Substitutions in a minibinder against a Terrabacteria mutator protein

The target was a mutator protein from the Terrabacteria group, and its sequence may represent a single domain: MKKTTLCYLIKDDSYLMLKRDKKTNDPNHSKYIGVGGKVEPCESVTECLLREVYEETGFKLTGYHYHGIVYFHSDTFESEEMHLFTSSEYLGTLKETIEGSFYYVNQSEVYELNLWEGDPIFLKAIEEKRPFFRLNLYYEKDKLISHQFLETHE

The starting design was an 85-residue minibinder: MVRELLEELAKKYGLKYDIVEDNKGRYYSLEDEDGNFAVIEFRRENGKPVVELFMFAKKDKKSKKLWNKLAKLLIKAVLEEEAEQ

Structure prediction before any mutation:
Amino acid sequence: MKKTTLCYLIKDDSYLMLKRDKKTNDPNHSKYIGVGGKVEPCESVTECLLREVYEETGFKLTGYHYHGIVYFHSDTFESEEMHLFTSSEYLGTLKETIEGSFYYVNQSEVYELNLWEGDPIFLKAIEEKRPFFRLNLYYEKDKLISHQFLETHE
Amino acid sequence: MVRELLEELAKKYGLKYDIVEDNKGRYYSLEDEDGNFAVIEFRRENGKPVVELFMFAKKDKKSKKLWNKLAKLLIKAVLEEEAEQ
Repeated sequence: MKKTTLCYLIKDDSYLMLKRDKKTNDPNHSKYIGVGGKVEPCESVTECLLREVYEETGFKLTGYHYHGIVYFHSDTFESEEMHLFTSSEYLGTLKETIEGSFYYVNQSEVYELNLWEGDPIFLKAIEEKRPFFRLNLYYEKDKLISHQFLETHE
Repeated sequence: MVRELLEELAKKYGLKYDIVEDNKGRYYSLEDEDGNFAVIEFRRENGKPVVELFMFAKKDKKSKKLWNKLAKLLIKAVLEEEAEQ
């Protein structure tokens, strides 16, 4: 199972969303997603978070919130352990990326975008300030079949 | 001073530096063209000094060695300057 990071960068009441619109053979083509990527060998999750955000946006994070882990189970794609973050604390100015186009989208309007079907589930969990969560998402191709929050002990 | 050290390191190693200050703290940064960077944050929480490092260095030996050295020098300089307060 590959490890990844995903970060929603926040400015005021808006998320910075990446519309994957520059390559047609991209599995995410036309979808809006957060900023992230694969954790590399000998790289910690935190190192990956900082690297991927800097590489894709030019922002150097100076703070973040770690919300949980999302496990993607797919009949089409490699299963994935995605470490989920938000951040409103960073230095620098937004730069262009070859992966797509950036848009600031108000948090109340993000659900109107072309998202992966499972993404609203964890976005809502973030917005409801759910304690650190673990979430299973089960996909067949690009269709979400089911989901399950795992129980936590506090 | 930390500014003078940043200027020296930036010139010596061909890096970009910055100093940013806001209502939460002061930030000292270095970065290169290869995606390596370090940010040292200084702030006070309940009157106590807090120093945090946010850093990425590529896994090759030269990058790791250099960027760890740069971070240590900056942290030391920040701690020394703030100890006078």

The site on the target combined helical residues (Glu47, Leu50, Arg51 and Tyr54), a loop running from Lys60 to Tyr64, and strand residues around Leu91. It mixed exposed nonpolar surface with charged groups, and the binder faced it mainly with beta strands. All structures and outcomes here were computational predictions for the interface, not measurements. Each candidate was made from, and compared with, the best design so far, called the incumbent.

Glu31Phe, on the binder's second strand, replaced a glutamate that hydrogen-bonded to target Tyr54 and formed a salt bridge with target Lys60. The result was likely a far poorer binder than the incumbent. No reliable placement on the target emerged, plausibly because phenylalanine could supply neither polar interaction.

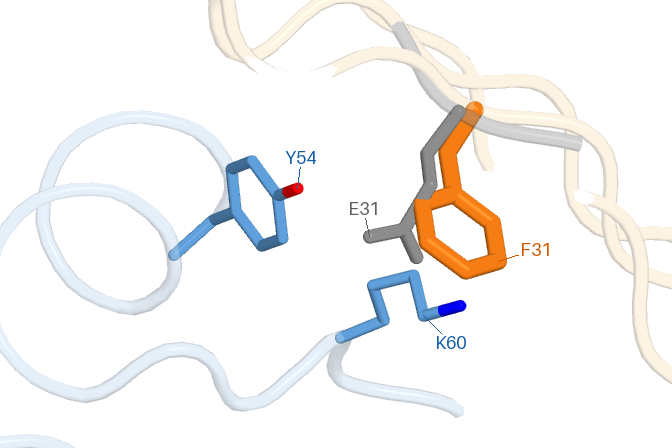
Glu31Phe overlaid on the earlier pose beside target Tyr54 and Lys60, with the old side chain gray, the new one orange and target residues blue. Each close-up shows one of several predicted models, with close polar atoms joined by dashes; the text counts only contacts that most of the models share.

Phe54Ser, on the binder's fourth strand, removed a ring that rested against target Leu61 and Thr62. The variant showed reduced predicted binding. Its position on the target was uncertain, but a small polar serine probably could not cover the loop as the ring had.

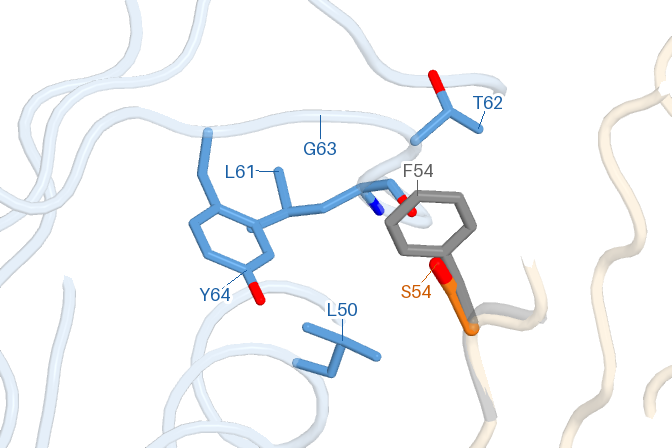
Phe54Ser overlaid on the earlier pose, with target Leu50 and Leu61 through Tyr64.

Phe37Glu, on the binder's third strand, put a carboxylate where a ring had lain against target Leu50, Tyr54 and Lys60. With this substitution, modelled affinity slipped. The binder could not be placed with confidence, which suggested that any attraction to Lys60 did not make up for the lost nonpolar contact.

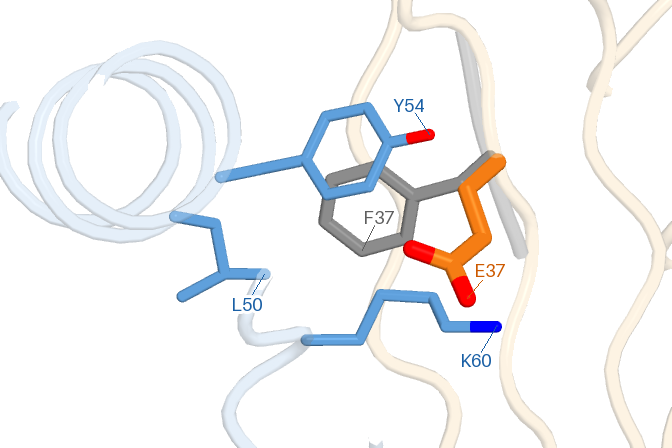
Phe37Glu overlaid on the earlier pose, with target Leu50, Tyr54 and Lys60.

Phe56Tyr added a hydroxyl to a ring on the binder's fourth strand that leaned on target Glu47 and Arg51. Binding was computed to be tighter, and this candidate became the incumbent. Tyrosine kept the same partners, while the pose shifted so that binder Phe54 reached target Gly63 and binder Lys59 formed a salt bridge with target Glu47. The benefit may have come from this reseating, since no hydrogen bond from the hydroxyl was seen.

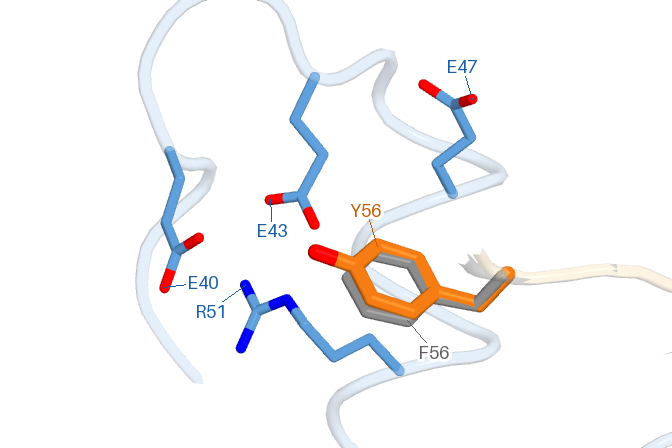
Phe56Tyr with target Glu40, Glu43, Glu47 and Arg51.

Tyr56Leu exchanged that ring, which touched target Glu47 and Arg51, for a branched aliphatic side chain. This was likely a much poorer binder than the incumbent. Leucine retained only Arg51. Binder Phe54 also lost target Leu61 and Gly63, and binder Ser29 lost its hydrogen bond to target Lys60, suggesting that the broad ring helped seat its neighbors.

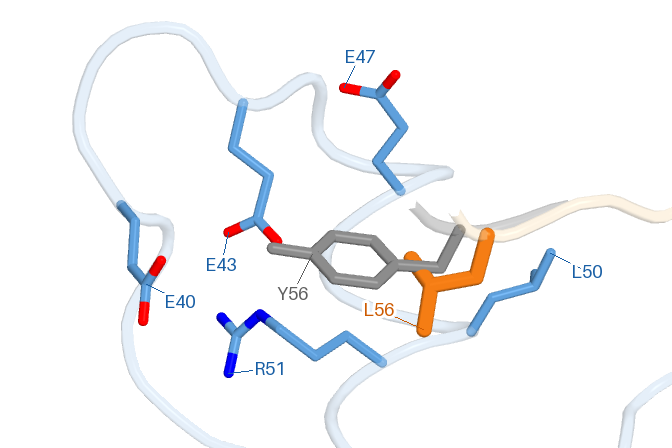
Tyr56Leu with target Glu40, Glu43, Glu47, Leu50 and Arg51.

Phe37Gln placed a neutral amide where the binder's ring met target Leu50, Tyr54 and Lys60. The variant showed greatly reduced predicted binding. The binder adopted another pose, with Gln37 against target His65 and Tyr66 and hydrogen-bonded to the Tyr66 backbone. Together with the glutamate result, this implied that the original patch preferred a nonpolar ring to a polar group, charged or not.

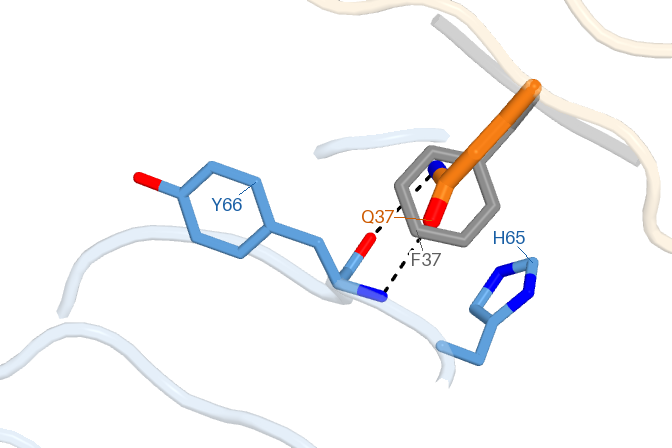
Phe37Gln with target His65 and Tyr66, the old binder superimposed on the new pose.

Tyr56Arg introduced a positive charge in place of the binder's ring beside target Glu47 and Arg51. Here modelled affinity fell steeply. The binder docked differently, with Arg56 against target Leu150 and Glu151. Although arginine could in principle pair with Glu47, loss of the ring and repulsion from Arg51 may have outweighed that attraction.

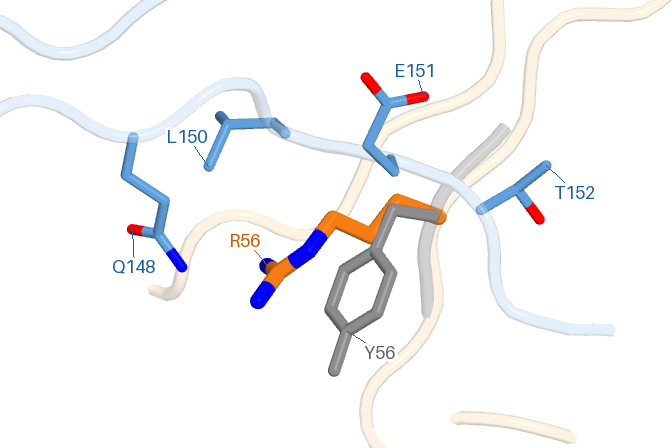
Tyr56Arg with target Gln148, Leu150, Glu151 and Thr152, the old binder superimposed on the new pose.

Phe54Asp replaced the binder ring that now covered target Leu61, Thr62 and Gly63. Computed binding was far weaker, and no dependable pose emerged. Aspartate probably gave up the ring's coverage while adding a charge that would be costly to shield from water against the loop.

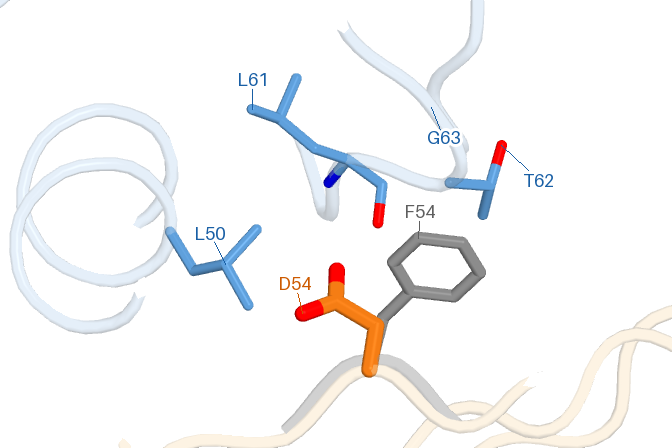
Phe54Asp overlaid on the earlier pose, with target Leu50, Leu61, Thr62 and Gly63.

Phe54Val put a smaller nonpolar side chain at the same binder position, over target Leu61, Thr62 and Gly63. It was likely a poorer binder than the incumbent. Valine touched target Leu50 and Thr62, while binder Phe37 lost its contact with Leu50. Nonpolar character alone seemed insufficient without the ring's reach along the loop.

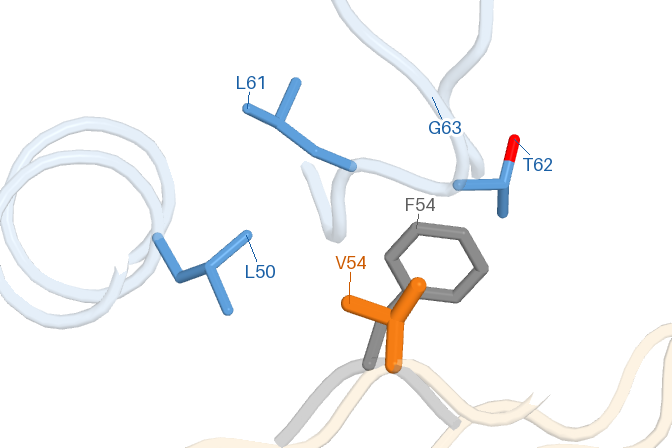
Phe54Val with target Leu50, Leu61, Thr62 and Gly63.

Glu41Lys reversed the charge of a residue on the binder's third strand that only grazed target Thr62. The variant showed greatly improved predicted binding and became the incumbent, carrying Tyr56 with it. Lys41 hydrogen-bonded to the backbone of target Thr62 and formed a salt bridge with target Glu89. Its long, positive side chain likely suited a backbone carbonyl and a carboxylate that glutamate could not satisfy. This apparently outweighed losing the hydrogen bond from binder Ser29 to target Lys60 and the contact of binder Lys59 with target Glu43.

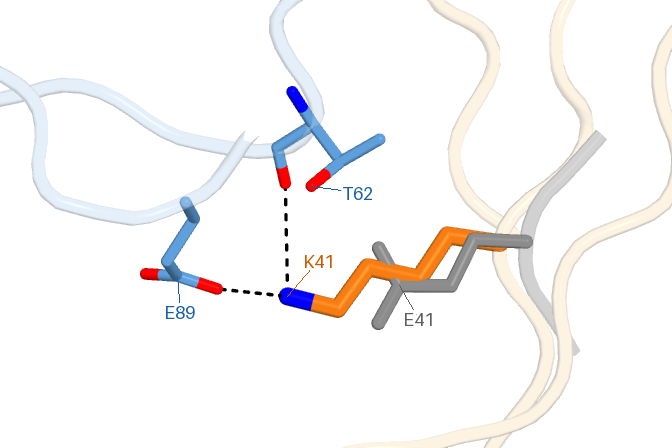
Glu41Lys with target Thr62 and Glu89.

Tyr56Phe, made with Lys41 in place, removed the hydroxyl from the binder ring against target Glu47 and Arg51. With this reversion, expected affinity slipped. Phenylalanine touched the same residues, so the contacts did not explain the difference, but the preference for tyrosine held in both backgrounds.

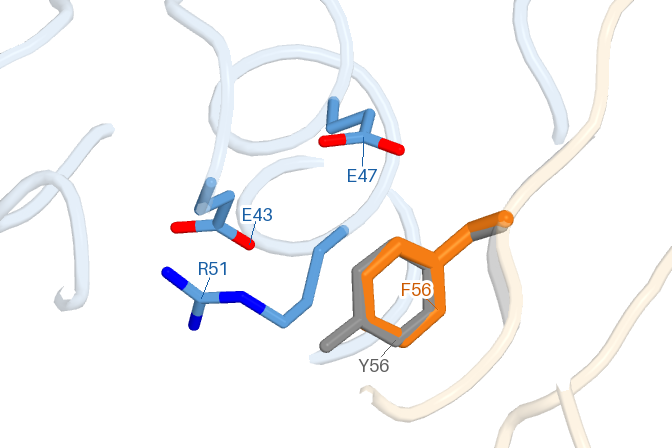
Tyr56Phe with target Glu43, Glu47 and Arg51.

Tyr27Ala shortened a side chain on the binder's second strand that lay across target Thr62 and Leu91. Binding was computed to be weaker. Alanine only brushed Leu91, and although binder Lys41 gained close contact with target Thr62, this probably could not replace the surface the ring had covered.

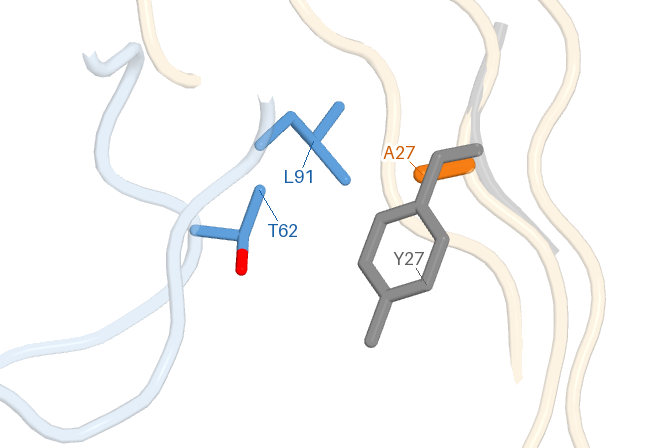
Tyr27Ala with target Thr62 and Leu91.

Lys41Tyr replaced the binder lysine that engaged target Glu89 and the Thr62 backbone. The candidate was likely a far poorer binder than the incumbent. The pose changed, and Tyr41 found no consistent partner on the target. This supported the idea that the position depended on a flexible positive group, for which bulk and a hydroxyl were no substitute.

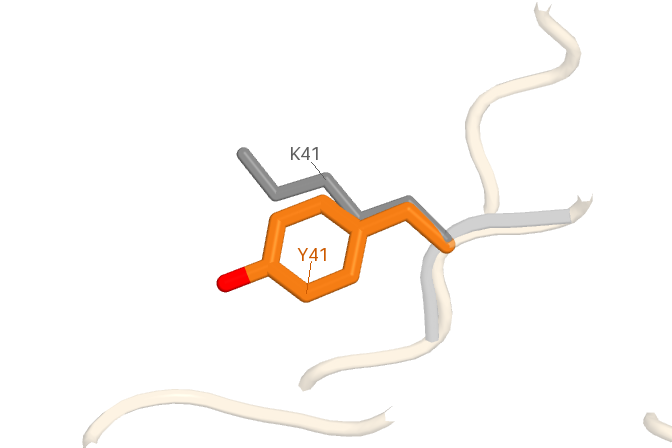
Lys41Tyr with the old binder superimposed on the new pose and no target residue near enough to draw.

Glu31Pro removed the binder carboxylate that bonded to target Tyr54 and Lys60. The variant showed reduced predicted binding. Proline made only glancing contact with those residues. As with phenylalanine here, the missing polar interactions were the likely cause, and proline, which lacks a backbone amide hydrogen, may also have strained the strand.

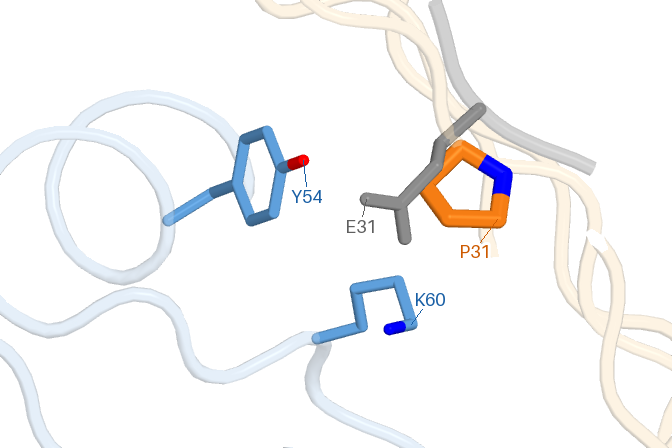
Glu31Pro with target Tyr54 and Lys60.

Val39Phe enlarged a residue on the binder's third strand that nestled against target Lys60 and Leu91. With this substitution, modelled affinity dropped sharply. The ring kept both partners and added target Thr62, and binder Lys59 gained a salt bridge with target Glu40. However, binder Tyr27 lost target Leu91, binder Phe37 lost target Leu50, and binder Glu31 lost its hydrogen bond to target Tyr54. The extra bulk seemed to prop its neighbors away from the surface.

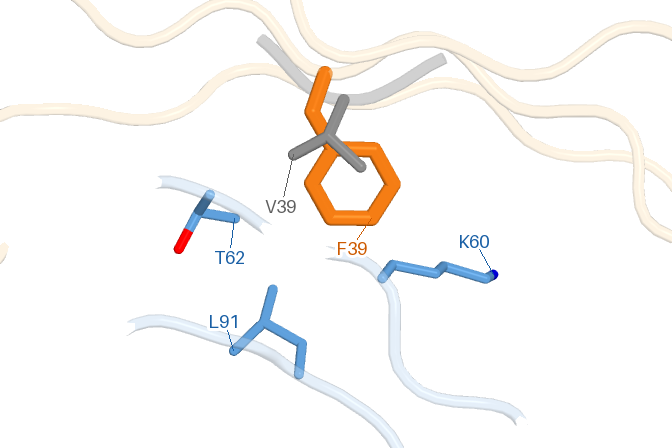
Val39Phe with target Lys60, Thr62 and Leu91.

Lys12Glu reversed a charge on the binder's first helix, at a position with no persistent target contact. Computed binding was essentially unaltered, and the incumbent stayed. Glu12 likewise had no regular partner, which probably explained the tolerance. Elsewhere, binder Lys59 traded its salt bridge with target Glu47 for a hydrogen bond to the backbone of target Pro41.

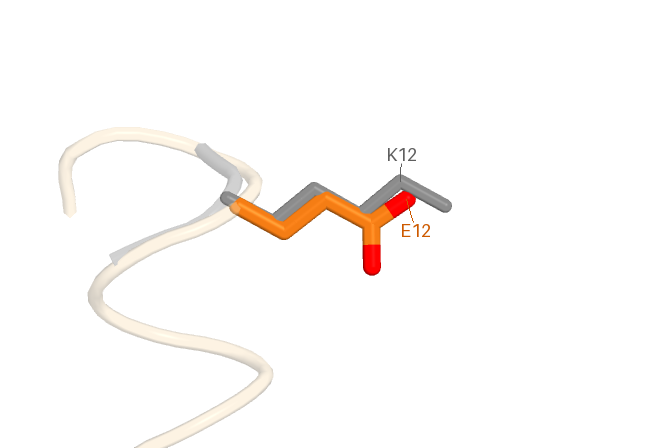
Lys12Glu, with no target residue near enough to draw.

Ser29Glu lengthened and charged a residue on the binder's second strand that by then only skimmed target Lys60. The candidate was likely on par with the incumbent and was not carried forward. Glu29 formed a salt bridge with Lys60 and touched target Leu91. These contacts brought no clear gain, perhaps because binder Glu31 already paired with that lysine.

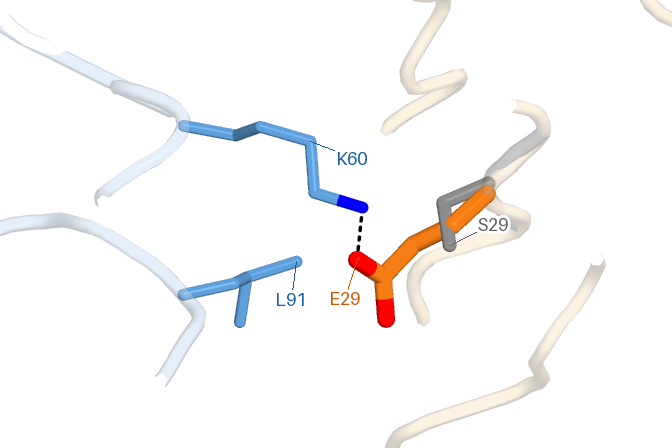
Ser29Glu with target Lys60 and Leu91.

The best design overall was Glu41Lys/Phe56Tyr, which had a confidently modelled interface and was predicted to bind far better than the start: MVRELLEELAKKYGLKYDIVEDNKGRYYSLEDEDGNFAVIKFRRENGKPVVELFMYAKKDKKSKKLWNKLAKLLIKAVLEEEAEQ

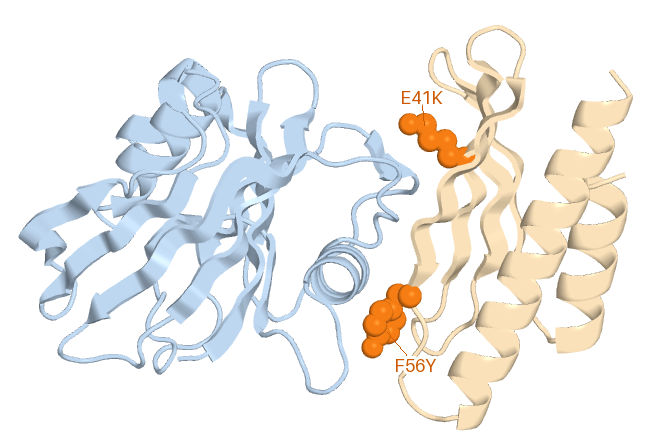
The whole final complex, with the target pale blue, the binder pale orange and the side chains of Glu41Lys/Phe56Tyr as orange spheres.

The predictions favored a binder whose strands laid aromatic rings across the site: Phe37 against target Leu50, Tyr54 and Lys60, Phe54 along the target loop from Leu61 to Tyr64, and Tyr27 over target Thr62 and Leu91. At binder position 56, facing target Glu47 and Arg51, they preferred tyrosine to phenylalanine, and strongly preferred it to leucine or arginine. At binder position 39, against target Lys60 and Leu91, they favored compact valine.

They also favored complementary charges beside those rings, with binder Lys41 reaching target Glu89 and the Thr62 backbone, and binder Glu31 engaging target Tyr54 and Lys60. Binder positions 12 and 29 accepted glutamate without clear predicted benefit. The changes to avoid, on this evidence, were replacing the interface rings with smaller or more polar non-aromatic side chains, crowding position 39 with a ring, and giving up the charged groups of Glu31 or Lys41.